Student: The target is a bacterial helix-turn-helix transcriptional regulator.

Target sequence: MGRARPRRRRAGGTLLAAAPAFAALGEPVRLHLVGRLCREGPLPVLRLAEDLPISRQAVSKHLDALAEAGLVVGERRGRERIWRLRPERLDEVRRHLDAIAAQWDQALARLRGLVEED

Starting minibinder sequence: MKKELEKLLKEGEANLKKLMSIIKVSKEFLKDPENKDIQEELSAKIRDFRKSGGEWVDKLHKFLKKYAESQ

This is the structural model for those sequences.
């Protein structure tokens, strides 16, 4: 009787990837865009792209990824799309990082207990 | 099994230090979010931890399964 092997779970489920916003921020361009929106408030793609060495299309792709992660929202305003930061999401990312660290601590404490029992 | 457990523990501790470094640098980012050196450092640390931490979690799961089966 053949058994289909279950697909391997991605590493870092609860301990890492519970925060999609954390994963999205693993790109320096995306941190730059977040930083600009933090300081300057809502901006169109033209303004966000002006100090980056990549095309407007590439900047839009990064902004789409940030929106998918819940960090920004884009709204159409005439012929432009205006992007702005969702400030409560940065607090959520911070809290998620703290929670991940606590879960990691607990896993290590369990492992230390096993070493000491042997 | 004990040598594997000790190695897993040491690798996990190293990865936790990487995570704590990310948390520290993220606070610096929030204070100076347009600083390109901080942007580069933080994003690189995030990428590195997601990789090495993910690999460690896989090793942890495999180890715990073997340990449970041996009880």
């Amino acid at each position: 009787m053949g058994r289909a092997r279950p697909r391997r779970r991605r590493a870092g489920g609860t301990l890492l990837a519970a925060a999609p916003a954390f994963a999205a921020l693993g790109e320096p361009v995306r941190l730059h865009l977040v930083g600009r929106l933090c300081r300057e408030g809502p901006l169109p793609v033209l303004r966000l792209a002006e100090d980056l060495p990549i095309s407007r299309q590439a900047v839009s792709k990064h902004l789409d990824a940030l929106a998918e992660a819940g960090l920004v929202v884009g709204e159409r305003r005439g012929r432009e799309r205006i992007w702005r930061l969702r400030p409560e999401r940065l607090d959520e990312v911070r809290r998620h990082l703290d929670a991940i660290a606590a879960q990691w601590d607990q896993a290590l404490a369990r492992l230390r207990g096993l070493v000491e029992e042997d | 099994m004990k040598k594997e457990l000790e190695k897993l523990l040491k690798e996990g501790e190293a990865n936790l230090k990487k995570l704590m470094s990310i948390i520290k640098v993220s606070k610096e980012f929030l204070k100076d979010p347009e600083n390109k050196d901080i942007q580069e450092e933080l994003s690189a640390k995030i990428r590195d931890f997601r990789k090495s931490g993910g690999e460690w979690v896989d090793k942890l799961h495999k180890f715990l399964k073997k340990y449970a089966e041996s009880q």

Tutor: All structures and effects on binding here are computed, not measured.

Student: What does Ser43Ala, in the binder's second helix, do?

Tutor: Predicted affinity increases, so this mutant becomes the parent, the design that receives the next change. Both side chains lie against the target's Gly26, Glu27 and Pro28. Alanine may suit this close approach because it favors a helix and has no hydroxyl to bury.

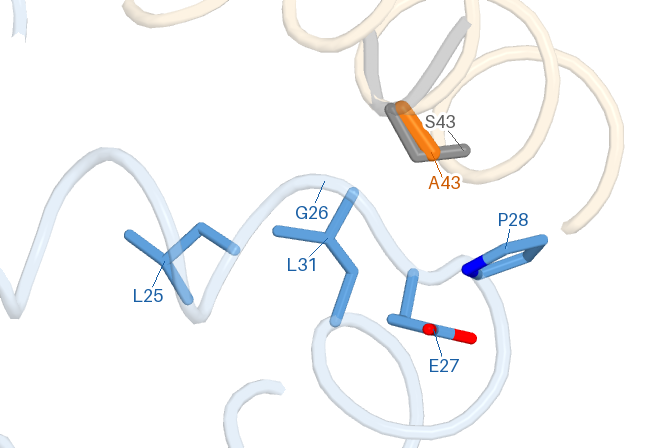
Ser43Ala, with the old side chain in gray, the new one in orange, and target Leu25, Gly26, Glu27, Pro28 and Leu31 in blue. The close-ups each come from a single predicted structure, whose polar contacts are dashed; the text goes by what most predictions agree on, which may be fewer bonds.

Student: And Ile22Tyr, in the first helix?

Tutor: Predicted affinity is lower, so isoleucine stays. Tyrosine keeps the contact with target Phe22 and adds target Leu97, but binder Phe49 loses that same Phe22, and binder Val57 loses target Leu16. The larger ring may disturb the surrounding packing.

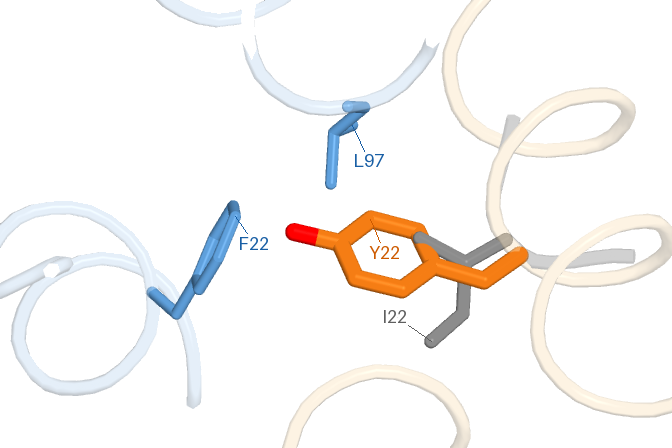
Ile22Tyr beside target Phe22 and Leu97.

Student: What about Lys31Tyr, near the end of that helix?

Tutor: Predicted affinity is about the same, and the parent keeps lysine. Either residue only grazes target Arg39. Binder Glu34 stops resting against that arginine, at no evident cost.

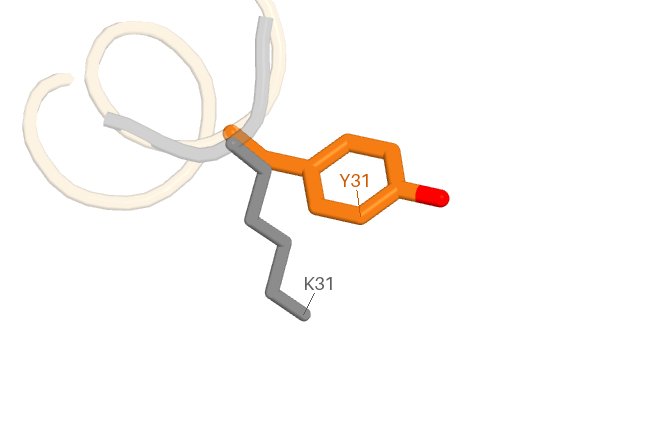
Lys31Tyr, with no target residue close enough to be drawn.

Student: How does Leu42Ile fare in the second helix?

Tutor: It decreases predicted affinity and is dropped. Both isomers touch target Leu31, so the contacts don't explain the result. Isoleucine branches closer to the backbone, which may fit this helical position less well.

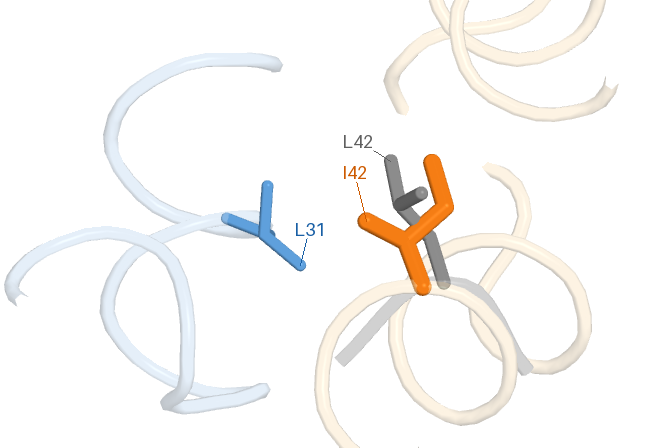
Leu42Ile next to target Leu31.

Student: What happens with Leu16Trp, in the binder's first helix?

Tutor: This mutant has lower predicted affinity than the parent, so leucine remains. Leucine meets the target's Ala101, Trp104, Asp105 and Leu108, whereas tryptophan keeps only Trp104 and Leu108. The rigid indole probably fits poorly against this stretch of target helix.

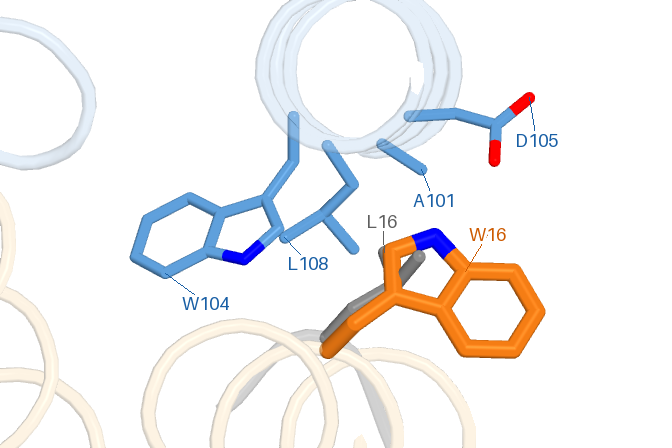
Leu16Trp with target Ala101, Trp104, Asp105 and Leu108.

Student: And Ser26Tyr, further along the same helix?

Tutor: Predicted affinity is higher, and the change joins Ala43 in the parent. Serine has no steady partner on the target. Tyrosine reaches the target's Val93, Arg94 and Leu97 and hydrogen-bonds to the backbone of its Leu90, which binder Leu30 now touches too. Covering this largely nonpolar patch seems to outweigh a lost hydrogen bond between binder Gln39 and target His32.

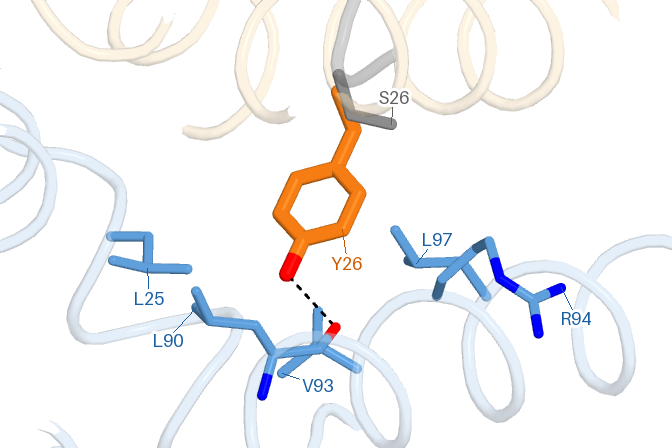
Ser26Tyr among target Leu25, Leu90, Val93, Arg94 and Leu97.

Student: What about Leu16Lys together with Leu60Tyr, one in each helix?

Tutor: The pair increases predicted affinity, and both are carried forward. Binder Lys16 keeps target Ala101 and Trp104, gives up Leu108, and forms a salt bridge with Asp105. Binder Tyr60 retains leucine's contact with target Leu111 and adds Ala107, which binder Trp56 now also reaches. Charge pairing, broader packing or both could be responsible, since neither change is seen alone.

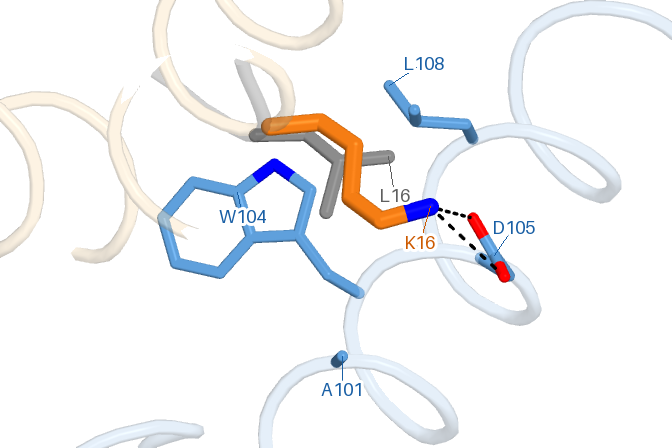
Leu16Lys with target Ala101, Trp104, Asp105 and Leu108.

Student: What does Phe29Met do, late in the first helix?

Tutor: It leaves predicted affinity essentially unchanged, and phenylalanine stays. The ring rests on target Leu31 and Val34, while methionine only brushes Leu31. Those ring contacts appear to be dispensable.

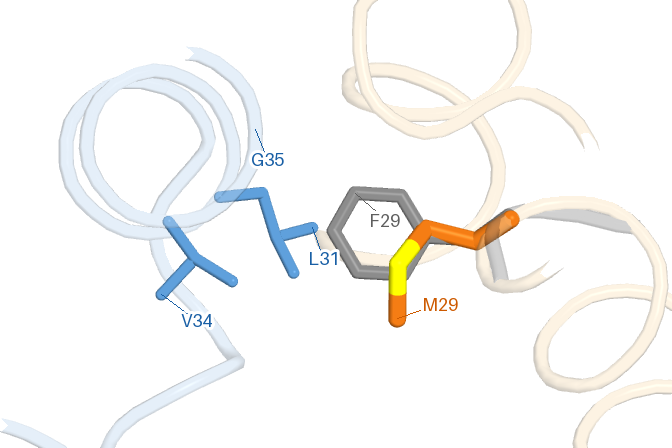
Phe29Met near target Leu31, Val34 and Gly35.

Student: And Glu40Leu, in the binder's second helix?

Tutor: Predicted affinity holds steady, so the parent stands. Leucine lies against target Pro28 just as glutamate does. A salt bridge appears between binder Arg47 and target Glu27, but brings no clear net benefit.

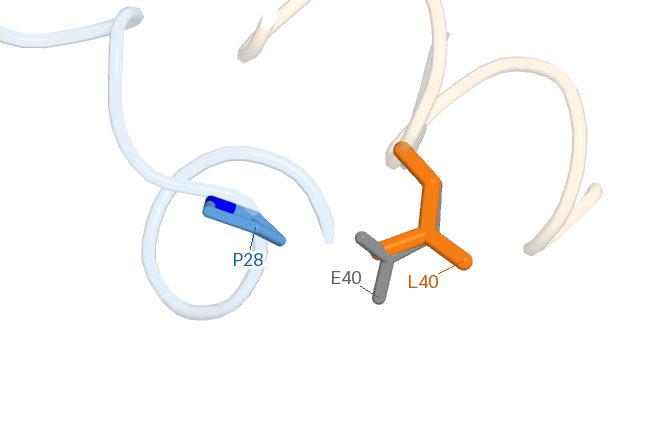
Glu40Leu beside target Pro28.

Student: How about Glu34Asp, in the loop between the binder's helices?

Tutor: There is little difference in predicted affinity, and glutamate is kept. The shorter aspartate preserves the salt bridge to target Arg39. It loses target Gly35 but also avoids the like charge of target Glu40, so small effects may cancel.

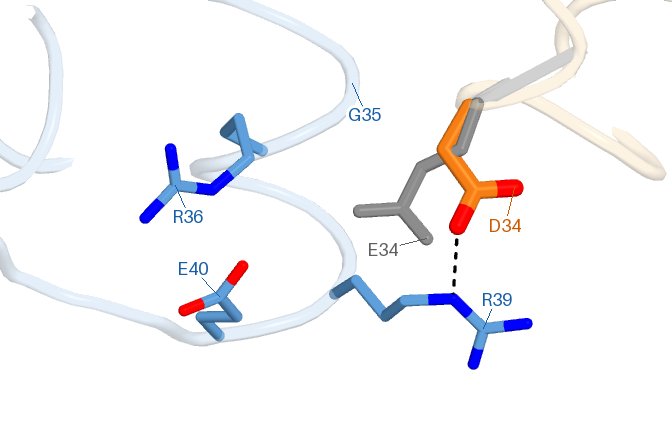
Glu34Asp with target Gly35, Arg36, Arg39 and Glu40.

Student: What comes of Ile23Ala, in the first helix?

Tutor: Predicted affinity is similar to the parent's, and the change is left out. Alanine hardly reaches target Leu97, which isoleucine contacts. Binder Ile22 picks up that leucine, perhaps compensating.

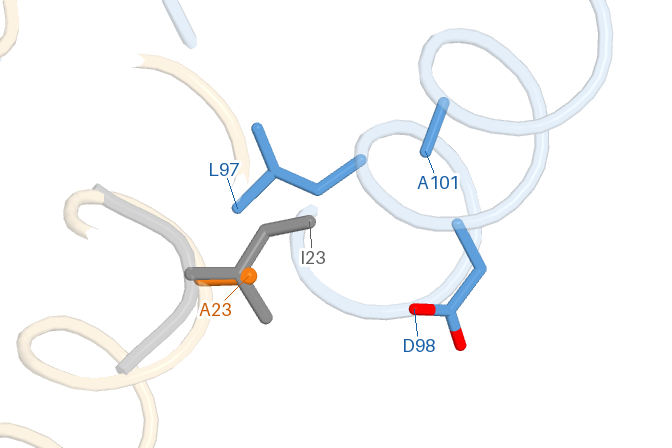
Ile23Ala near target Leu97, Asp98 and Ala101.

Student: And Val57Leu, in the second helix?

Tutor: Predicted affinity stays level, so valine remains. Both touch target Trp104, and leucine trades target Leu15 for Gly13. The site seems to accept either aliphatic side chain.

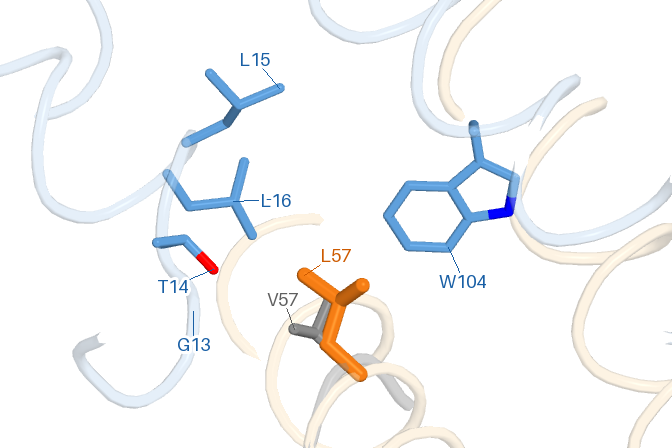
Val57Leu with target Gly13, Thr14, Leu15, Leu16 and Trp104.

Student: What does Leu8Lys do, early in the first helix?

Tutor: Predicted affinity decreases sharply, and the parent keeps leucine. Leucine sits against target Leu111, which lysine scarcely touches. Among other shifts, binder Lys16 loses target Ala101 and binder Arg50 loses target Phe22. The likely cost is replacing hydrophobic packing with a charge that has no partner on the target.

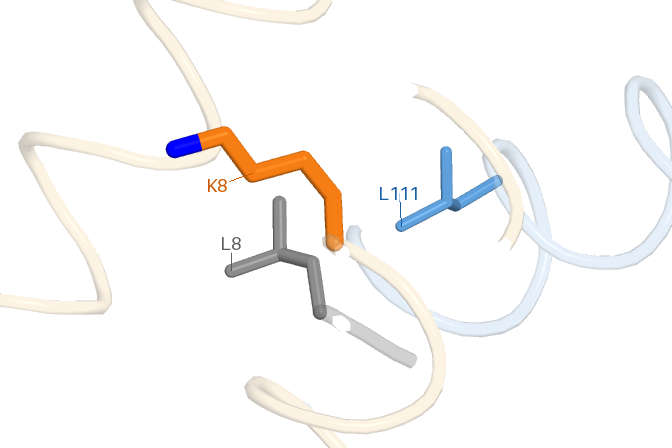
Leu8Lys next to target Leu111.

Student: What about Tyr26Phe with His61Leu, in the first and second helices?

Tutor: Together they leave predicted affinity about the same, and neither is adopted. Phenylalanine keeps target Val93 and Arg94 but loses Leu97 and the hydrogen bond to Leu90. Leucine loses histidine's hydrogen bond to the target's Gly13 backbone. Meanwhile binder Glu34 pairs with target Arg36, and binder Gln39 regains its bond to target His32. The ring at binder position 26 may matter more than its hydroxyl, though the paired change leaves that uncertain.

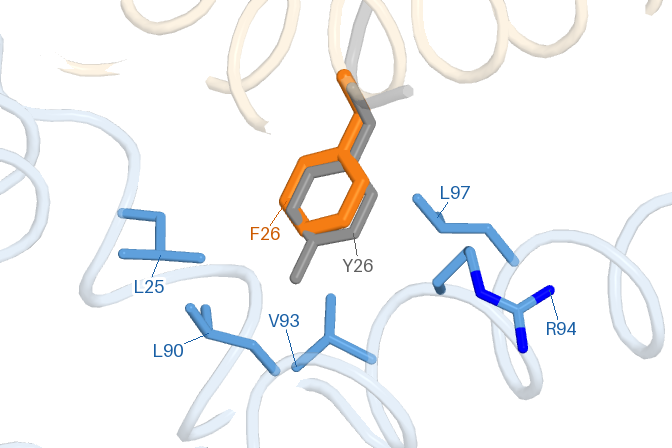
Tyr26Phe among target Leu25, Leu90, Val93, Arg94 and Leu97.

Student: And Leu9Phe, in the first helix?

Tutor: No real shift in predicted affinity follows, so leucine stays. Both residues contact target Leu108, Leu111 and Arg112, suggesting room for a ring. The salt bridge from binder Glu13 to that arginine disappears without an apparent net penalty.

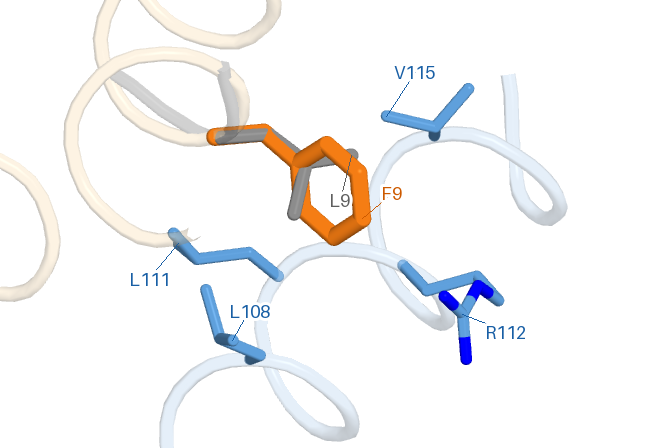
Leu9Phe with target Leu108, Leu111, Arg112 and Val115.

Student: How does Lys16Tyr fare alongside Trp56Leu, which is in the second helix?

Tutor: Predicted affinity is far lower, and both are discarded. Tyrosine replaces the salt bridge to target Asp105 with a hydrogen bond. Binder Trp56 spans the target's Leu15, Trp104, Ala107, Leu108 and Leu111, but leucine reaches only Trp104. That target tryptophan also loses its hydrogen bond with the binder's Gly12 backbone and its contact with binder Phe49. Removing the broad indole is a plausible cause, but the two changes can't be separated.

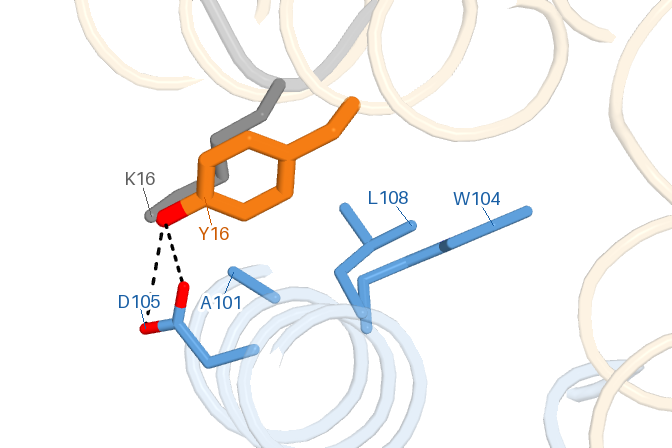
Lys16Tyr with target Ala101, Trp104, Asp105 and Leu108.

Student: What about Glu34Gln, back in the loop?

Tutor: Predicted affinity hardly moves, and glutamate stays. Glutamine exchanges the salt bridge with target Arg39 for a hydrogen bond to target Glu40. Losing an attraction and a repulsion together may be an even trade.

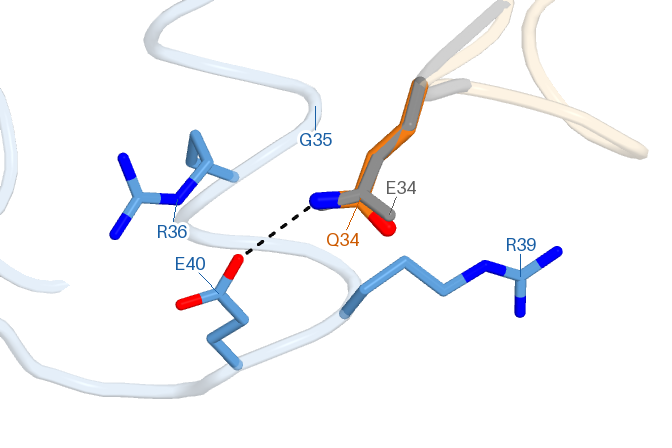
Glu34Gln with target Gly35, Arg36, Arg39 and Glu40.

Student: And Met20Ala, in the first helix?

Tutor: The mutant roughly matches the parent in predicted affinity and isn't kept. Methionine only skims target Ala101 and alanine makes no lasting contact, so there is probably little to lose.

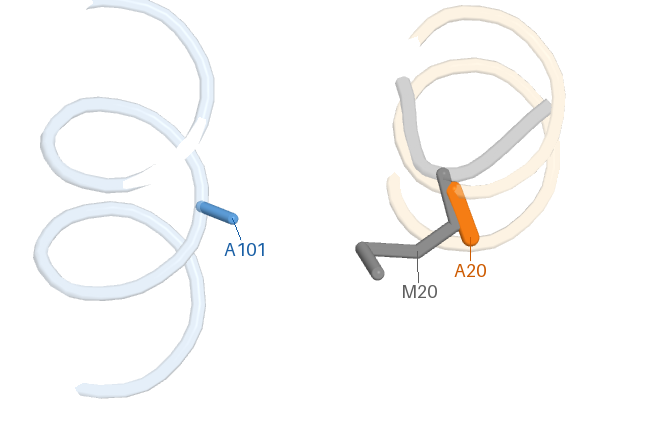
Met20Ala near target Ala101.

Student: What happens with Leu9Glu plus Phe49His, one in each helix?

Tutor: Predicted affinity decreases, so the parent is retained. Glutamate forms a salt bridge with target Arg112 but gives up Leu108 and Leu111. Histidine keeps target Phe22 and Trp104 but loses target Leu16. Both put polar groups on a nonpolar surface, and either could account for the decrease.

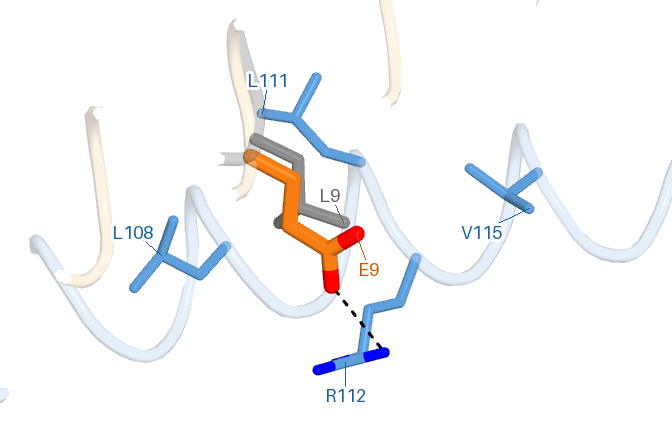
Leu9Glu with target Leu108, Leu111, Arg112 and Val115.

Student: Which design is best overall?

Tutor: The one carrying Ser43Ala, Ser26Tyr, Leu16Lys and Leu60Tyr, whose predicted affinity is far higher than the starting design's.

Its sequence is: MKKELEKLLKEGEANKKKLMSIIKVYKEFLKDPENKDIQEELAAKIRDFRKSGGEWVDKYHKFLKKYAESQ

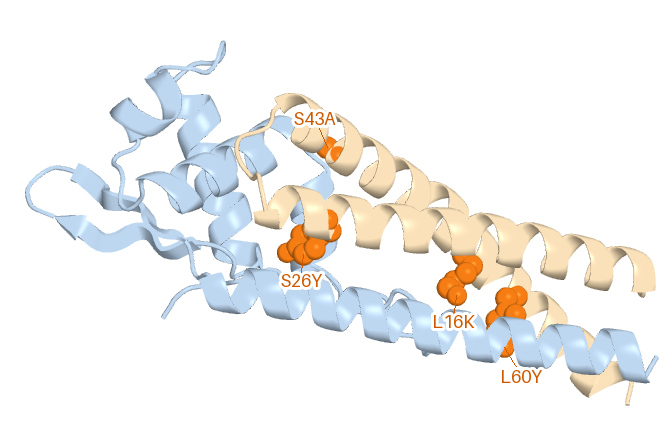
The final complex, with the target in pale blue, the binder in pale orange, and side chains that differ from the start as orange spheres.

Student: So what does this target want from a binder?

Tutor: The predictions favor hydrophobic cover for the target's Trp104, Leu108 and Leu111. On the binder, that means leucine at 8, leucine or phenylalanine at 9, and probably Phe49 and Trp56. Binder Lys16, facing target Asp105, and binder Tyr60 are favored as a pair. So is an aromatic ring at binder position 26, reaching target Val93 and Arg94. Around target Gly26 to Leu31, the preferred residues are a small alanine at 43 and leucine at 42.

Binder positions 20, 23, 29, 31, 34, 40 and 57 tolerate the changes discussed, without clear gain. The predictions argue against lysine at 8 above all, and against the combination of Tyr16 and Leu56. They also disfavor tryptophan at 16, tyrosine at 22, isoleucine at 42, and polar residues at 9 and 49 together. A new salt bridge seems most useful when the hydrophobic packing around it largely survives.